User: Which surface does this 87-residue minibinder cover on its target, an antibiotic biosynthesis monooxygenase from Actinomycetes?

Target: MSEQAPTVPSGHLRVMFFLTVEEEAQGRFLDAYDRICADVADVPGHLMDQVCQSLTDPGEWVITSEWRSTEDFLSWESGEGHRELAMPLVAETTSRRSLRFTVRRETRRKAGVR

Starting binder: MLSEEEELRRIKEFLKELRNLAREYKKAGKPSEEKRKALEEVIKRVDEAEKRPDIEFSRKTLEELKALLEKHGFFLASNEIEDFLSQ

Backbone model:
Amino acid sequence: MSEQAPTVPSGHLRVMFFLTVEEEAQGRFLDAYDRICADVADVPGHLMDQVCQSLTDPGEWVITSEWRSTEDFLSWESGEGHRELAMPLVAETTSRRSLRFTVRRETRRKAGVR
Amino acid sequence: MLSEEEELRRIKEFLKELRNLAREYKKAGKPSEEKRKALEEVIKRVDEAEKRPDIEFSRKTLEELKALLEKHGFFLASNEIEDFLSQ
């Protein structure tokens, strides 16, 4: 039993999708990502989402998200219409790798500090 | 290079992880009947592959399960299979 609350909420899920996207597909890939973001923004348990491009290999990308729980993420991915939402993004990639993590520690810039 | 026995051990560990993930989808997502049946098929096929410790049979099973999971939008799971098969 941990009454000594960590500085980071325990049990948050971090998902990493590592993707290869050819140069010609990158615009369509980002358009598809924006549509997913619009859908997921109000989903219960969704906390943040980012798409990042590698600085040293422009074809390598990562989509990373944080969720209150694994249950919330799997519920969203299992939902009706998710395939139709996600497939346009998936179709623009040439490889994909998924990793899941639990957040054990976190710090953030304090609000109001300059 | 992995020996045949090391590759079979790697496959066995992955099959366990895939079954666990399929069970998590079922519990967490409350999927539609069609998606639920697809996840049950994953579990059934994993169980069958574990009974037949054969690299080629297991890899073929995983290719088919990747396609099934993609068909139903389980991209986390299908991506994990793709990563495993590309090793």

Advisor: It covers a mostly helical stretch from target E71 to V90 and a neighbouring strand bearing R96, R97 and R100. All structures here, and all judgments of how a mutation affects binding, are computed rather than measured. Each variant is built on and compared with the baseline, the best design so far.

User: Binder K16 in helix 1 and E50 in helix 2 make no lasting target contact. What do K16P and E50Q do?

Advisor: Together they are predicted to be helpful, and both enter the baseline. Neither new residue engages the target, and proline usually strains a helix, so the gain is unexplained.

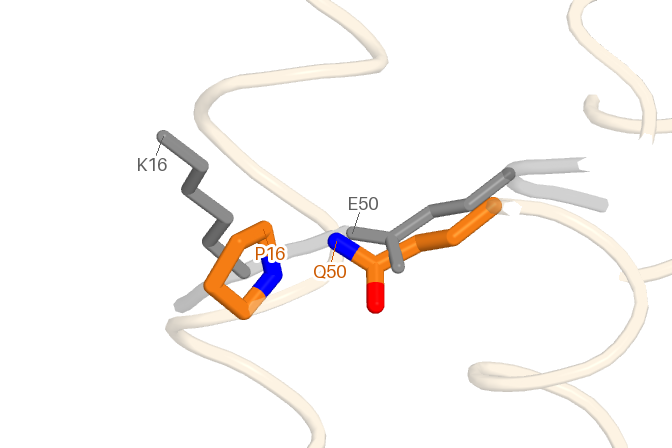
K16P and E50Q, with old side chains gray and new ones orange; target residues, blue in other close-ups, are out of range. Throughout, dashed lines are the polar contacts of just the one model drawn; only those that persist from model to model count as bonds in the text.

User: Binder K35 in helix 2 hydrogen-bonds to the backbone of target S78 and G79, while binder H72 grazes target R83. What about K35S with H72F?

Advisor: This variant is predicted to be very harmful and is dropped. No reliable binding pose emerges. Serine may be too short for lysine's hydrogen bonds, though H72F could also be responsible.

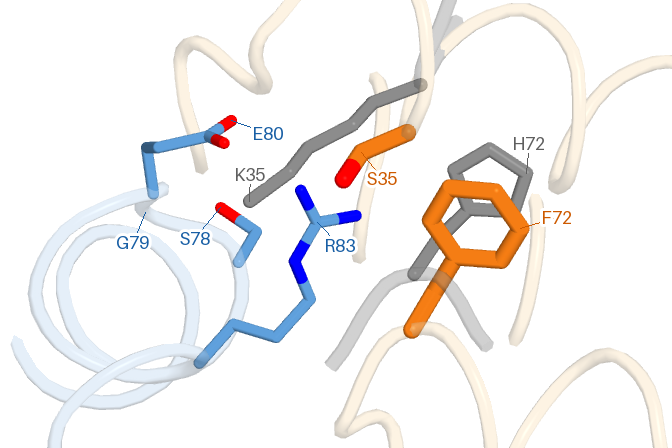
K35S and H72F with target S78, G79, E80 and R83.

User: And L21F with F75Y? Binder L21 rests on target L74, and binder F75 in helix 4 nestles among target H82, R83, A86, M87 and V90.

Advisor: The pair is predicted to be strongly harmful, so the baseline stands. The binder cannot be placed with confidence. Tyrosine's hydroxyl may suit that largely nonpolar site poorly, or phenylalanine may crowd target L74.

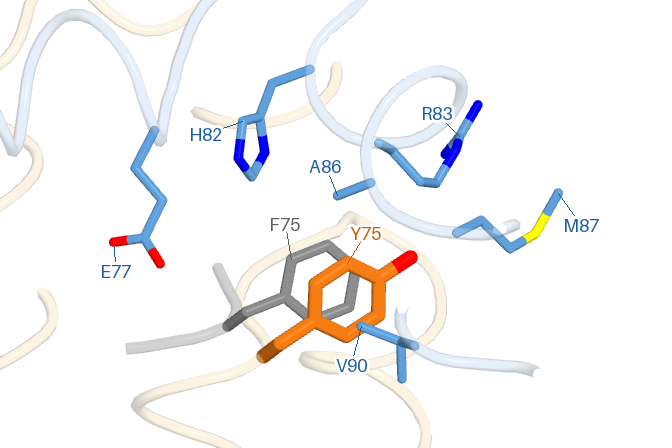
F75Y with target H82, R83, A86, M87 and V90.

User: Binder P31 lies in a loop, without steady target contact. How does P31L fare?

Advisor: It is predicted to be helpful and is carried forward. Leucine only brushes target S78, but binder A28 gains packing on target S75, and binder N79 on target R97. A freer loop may let the helices settle better.

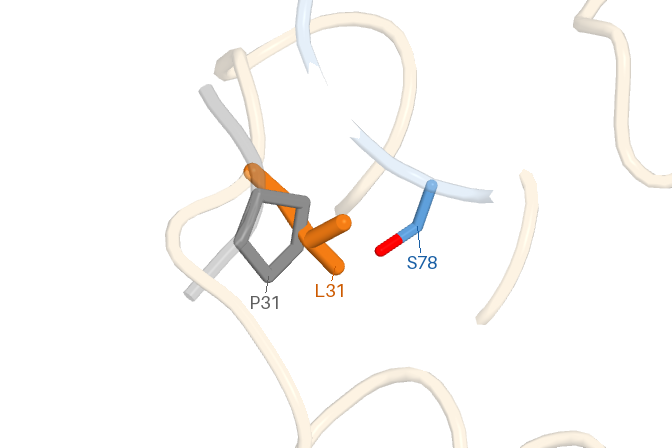
P31L beside target S78.

User: In helix 1, binder Y25 lies against target L74 and hydrogen-bonds to target E77, while binder A28 meets target E71, L74 and S75. What of Y25A with A28R?

Advisor: They are predicted to be very harmful, and neither is kept. The pose becomes uncertain, perhaps because the ring and its hydrogen bond are gone, or because arginine overfills alanine's space.

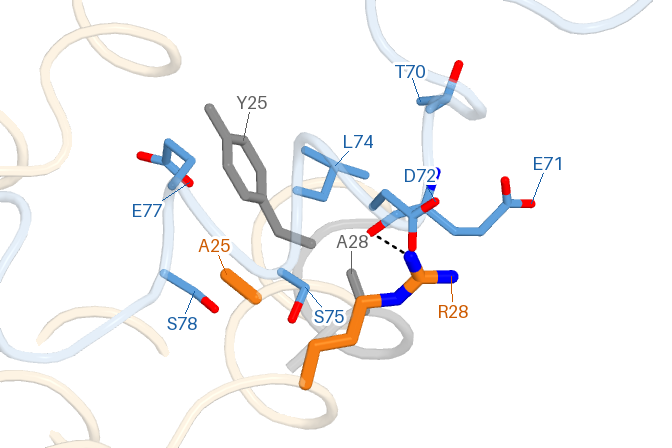
Y25A and A28R with target E71, L74, S75 and E77.

User: Binder E24, in the same helix, skims target T70, L74 and R100. What does E24L do?

Advisor: It is predicted to be highly harmful, so glutamate stays. Leucine grazes only target L74, and packing is lost at binder L21, A28 and N79. An acid near target R100 may supply attraction that leucine cannot.

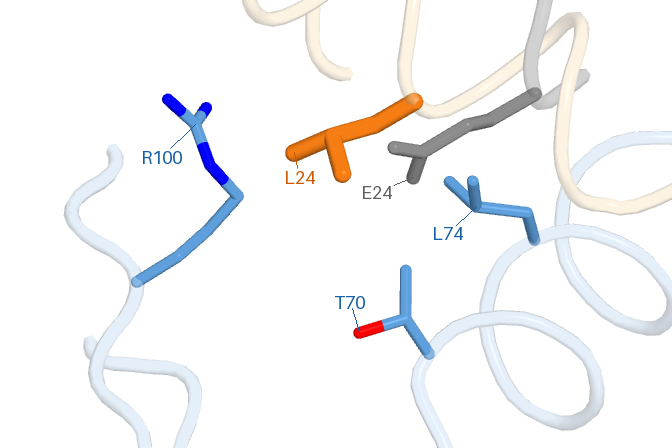
E24L with target T70, L74 and R100.

User: Binder D83 in helix 4 packs against target R97 and forms a salt bridge with it. And D83Y?

Advisor: This mutation is predicted to be helpful and joins the baseline. Tyrosine still lies against target R97, and binder E82 gains a salt bridge and a backbone hydrogen bond with target R96. Aromatic rings pair well with arginine, and these gains may outweigh the losses, which include binder E80's salt bridge to target R100.

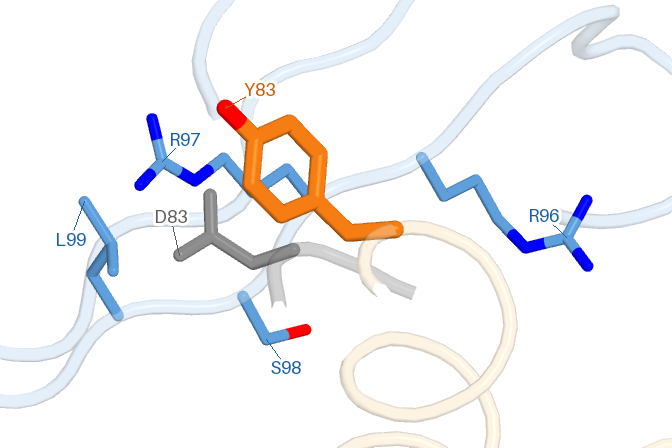
D83Y with target R96, R97, S98 and L99.

User: What about K12M in helix 1 with I81V in helix 4? Neither binder position holds a target contact.

Advisor: The combination is predicted to be very harmful and is discarded. Both stay off the interface, and binder F75 regains a backbone hydrogen bond to target E77, so the contacts do not explain the loss.

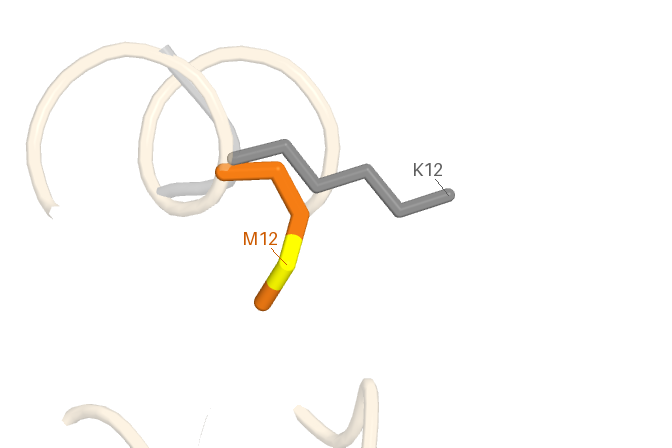
K12M, with the old binder laid onto the new pose and no target residue nearby.

User: Binder F84 in helix 4 also lacks a steady contact. How does F84I compare?

Advisor: It is predicted to be harmful, and phenylalanine remains. Isoleucine makes no lasting contact either; its branched side chain might suit the helix less well.

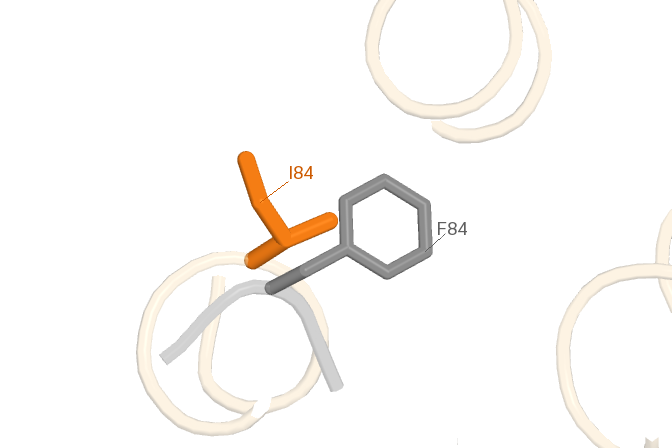
F84I, with no target residue in range.

User: Binder A28 now touches target E71 and L74, and binder F75 occupies its site around target M87. What follows from A28R with F75I?

Advisor: This variant is predicted to be severely harmful and is set aside. It has no dependable pose. Isoleucine may fill the ring's site poorly, or arginine may clash, but A28R has not been tried alone.

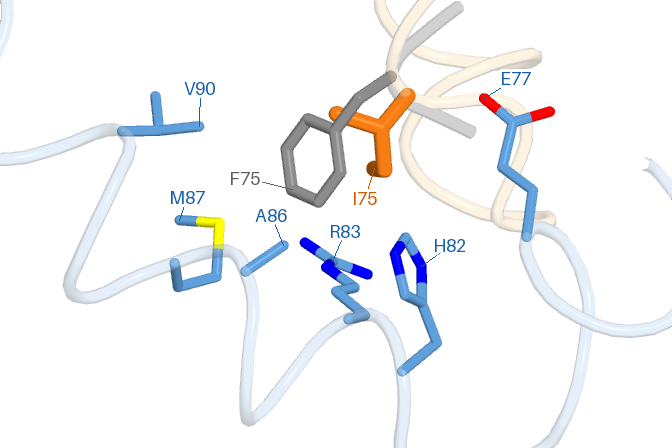
F75I with target H82, R83, A86, M87 and V90.

User: Binder E82 pairs with target R96, and binder Y83 leans on target R97. What about E82W with Y83E?

Advisor: Together they are predicted to be very harmful, leaving the baseline unchanged. No convincing pose forms. An acid and a ring are still present, so their placement probably matters.

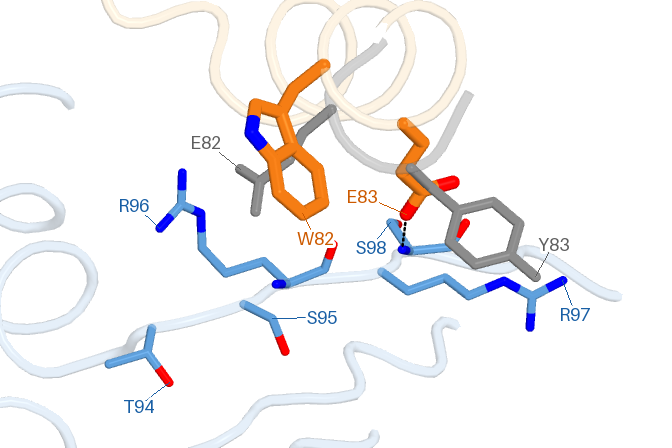
E82W and Y83E along target T94 to S98.

User: Binder D47 in helix 2 has no regular partner on the target. And D47S?

Advisor: It is predicted to be harmless, with no clear gain, so it is not adopted. Serine likewise stays off the interface.

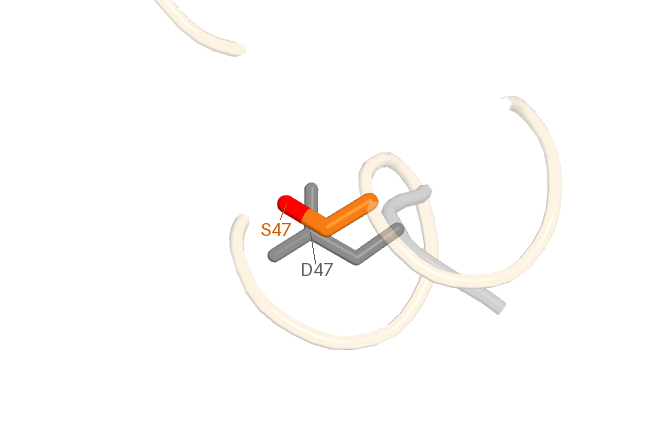
D47S, with no target residue nearby.

User: Binder E7 in helix 1 makes no steady contact, and binder E80 in helix 4 just reaches target S98. What do E7R and E80M do?

Advisor: They are predicted to be helpful, and both enter the baseline. Arginine stays off the interface and methionine only brushes target S98. Binder L21 and E82 gain packing on target L74 and R96 respectively, while other contacts go, including binder E70's salt bridge to target R96. Neither mutation can be credited alone.

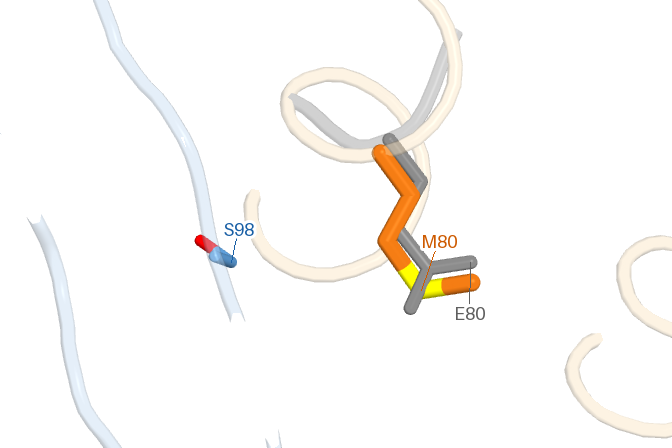
E80M beside target S98.

User: What about T61I with E82N? Binder T61 in helix 3 is off the interface, while binder E82 meets both the side chain and backbone of target R96.

Advisor: The pair is predicted to be harmless but no better, so the baseline holds. Asparagine keeps only the backbone hydrogen bond. Binder E70 recovers its salt bridge to target R96, possibly compensating.

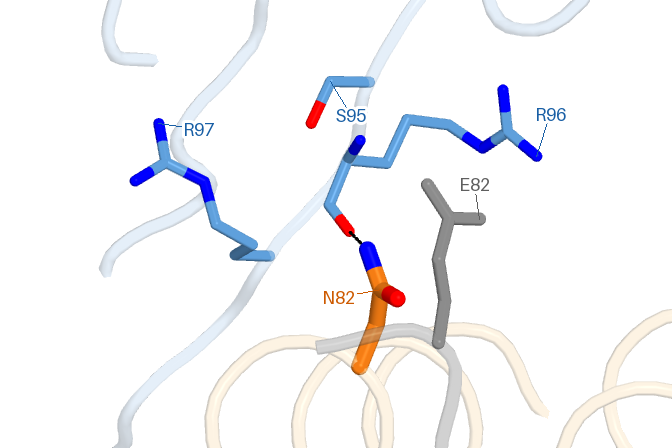
E82N with target S95, R96 and R97.

User: Binder loop residue S32 grazes target E80. Binder N79 in helix 4 touches target F17, R96 and R97 and hydrogen-bonds to target S98. How do S32L and N79S fare?

Advisor: They are predicted to be strongly harmful and are dropped. The pose is unreliable. Serine may fall short of the strand, although the bulkier loop residue could contribute.

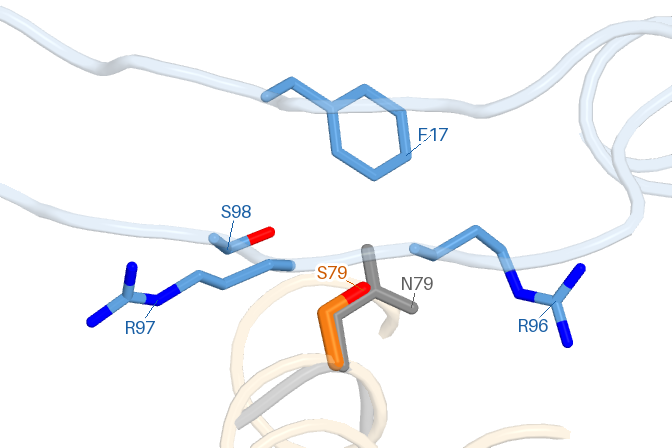
N79S, laid onto the earlier design's pose, with target F17, R96, R97 and S98.

User: Binder E70 in helix 3 makes a backbone hydrogen bond to target R83, and binder L76 in helix 4 sits against target F73 and R100. What of E70I with L76W?

Advisor: This variant is predicted to be very harmful and is not kept. Isoleucine retains the backbone bond and tryptophan also reaches target V15, S98 and L99, but the pose shifts, costing binder F75 and E82 some contacts. The large ring may wedge helix 4 out of place.

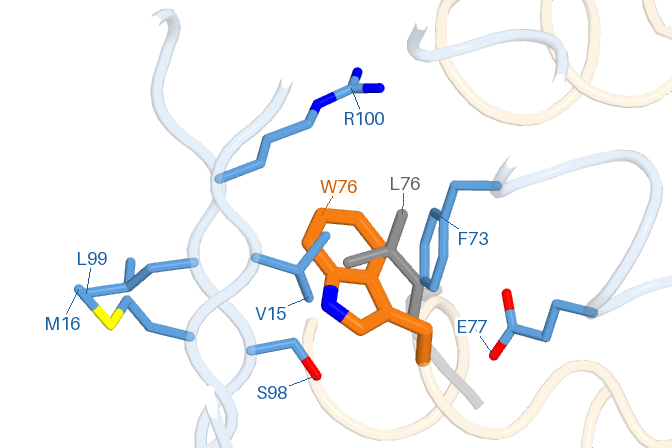
L76W with target V15, F73, E77, S98, L99 and R100.

User: Which design is best overall?

Advisor: The one carrying E7R, K16P, P31L, E50Q, E80M and D83Y is predicted to be far better than the start, with a confidently modelled interface.

Final binder: MLSEEERLRRIKEFLPELRNLAREYKKAGKLSEEKRKALEEVIKRVDEAQKRPDIEFSRKTLEELKALLEKHGFFLASNMIEYFLSQ

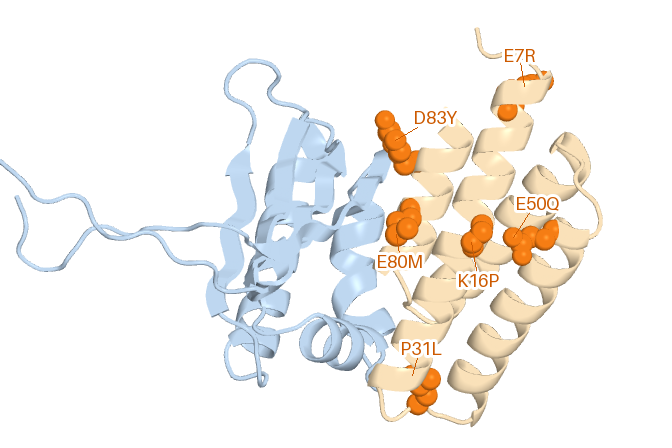
The final complex, with the target pale blue, the binder pale orange and the changed side chains as orange spheres.

User: What does this target want from a binder?

Advisor: The predictions favor an interface centred on binder helix 4: phenylalanine at 75 against target A86, M87 and V90, leucine at 76 against target F73, and asparagine at 79 bonding to target S98. Tyrosine is preferred to aspartate at 83, beside target R97. At 82, glutamate or asparagine can bond to the backbone of target R96.

Elsewhere on the binder, they favor keeping L21, Y25 and a small A28 around target L74, an acid at 24 near target R100, leucine over proline at 31, and K35 reaching the target backbone.

They disfavor leucine at 24, isoleucine at 84, and variants that replace F75, enlarge 21, 28 or 76, or shorten 25, 35 or 79. Only the first two warnings rest on single mutations; the others come from pairs and are less certain for any one position.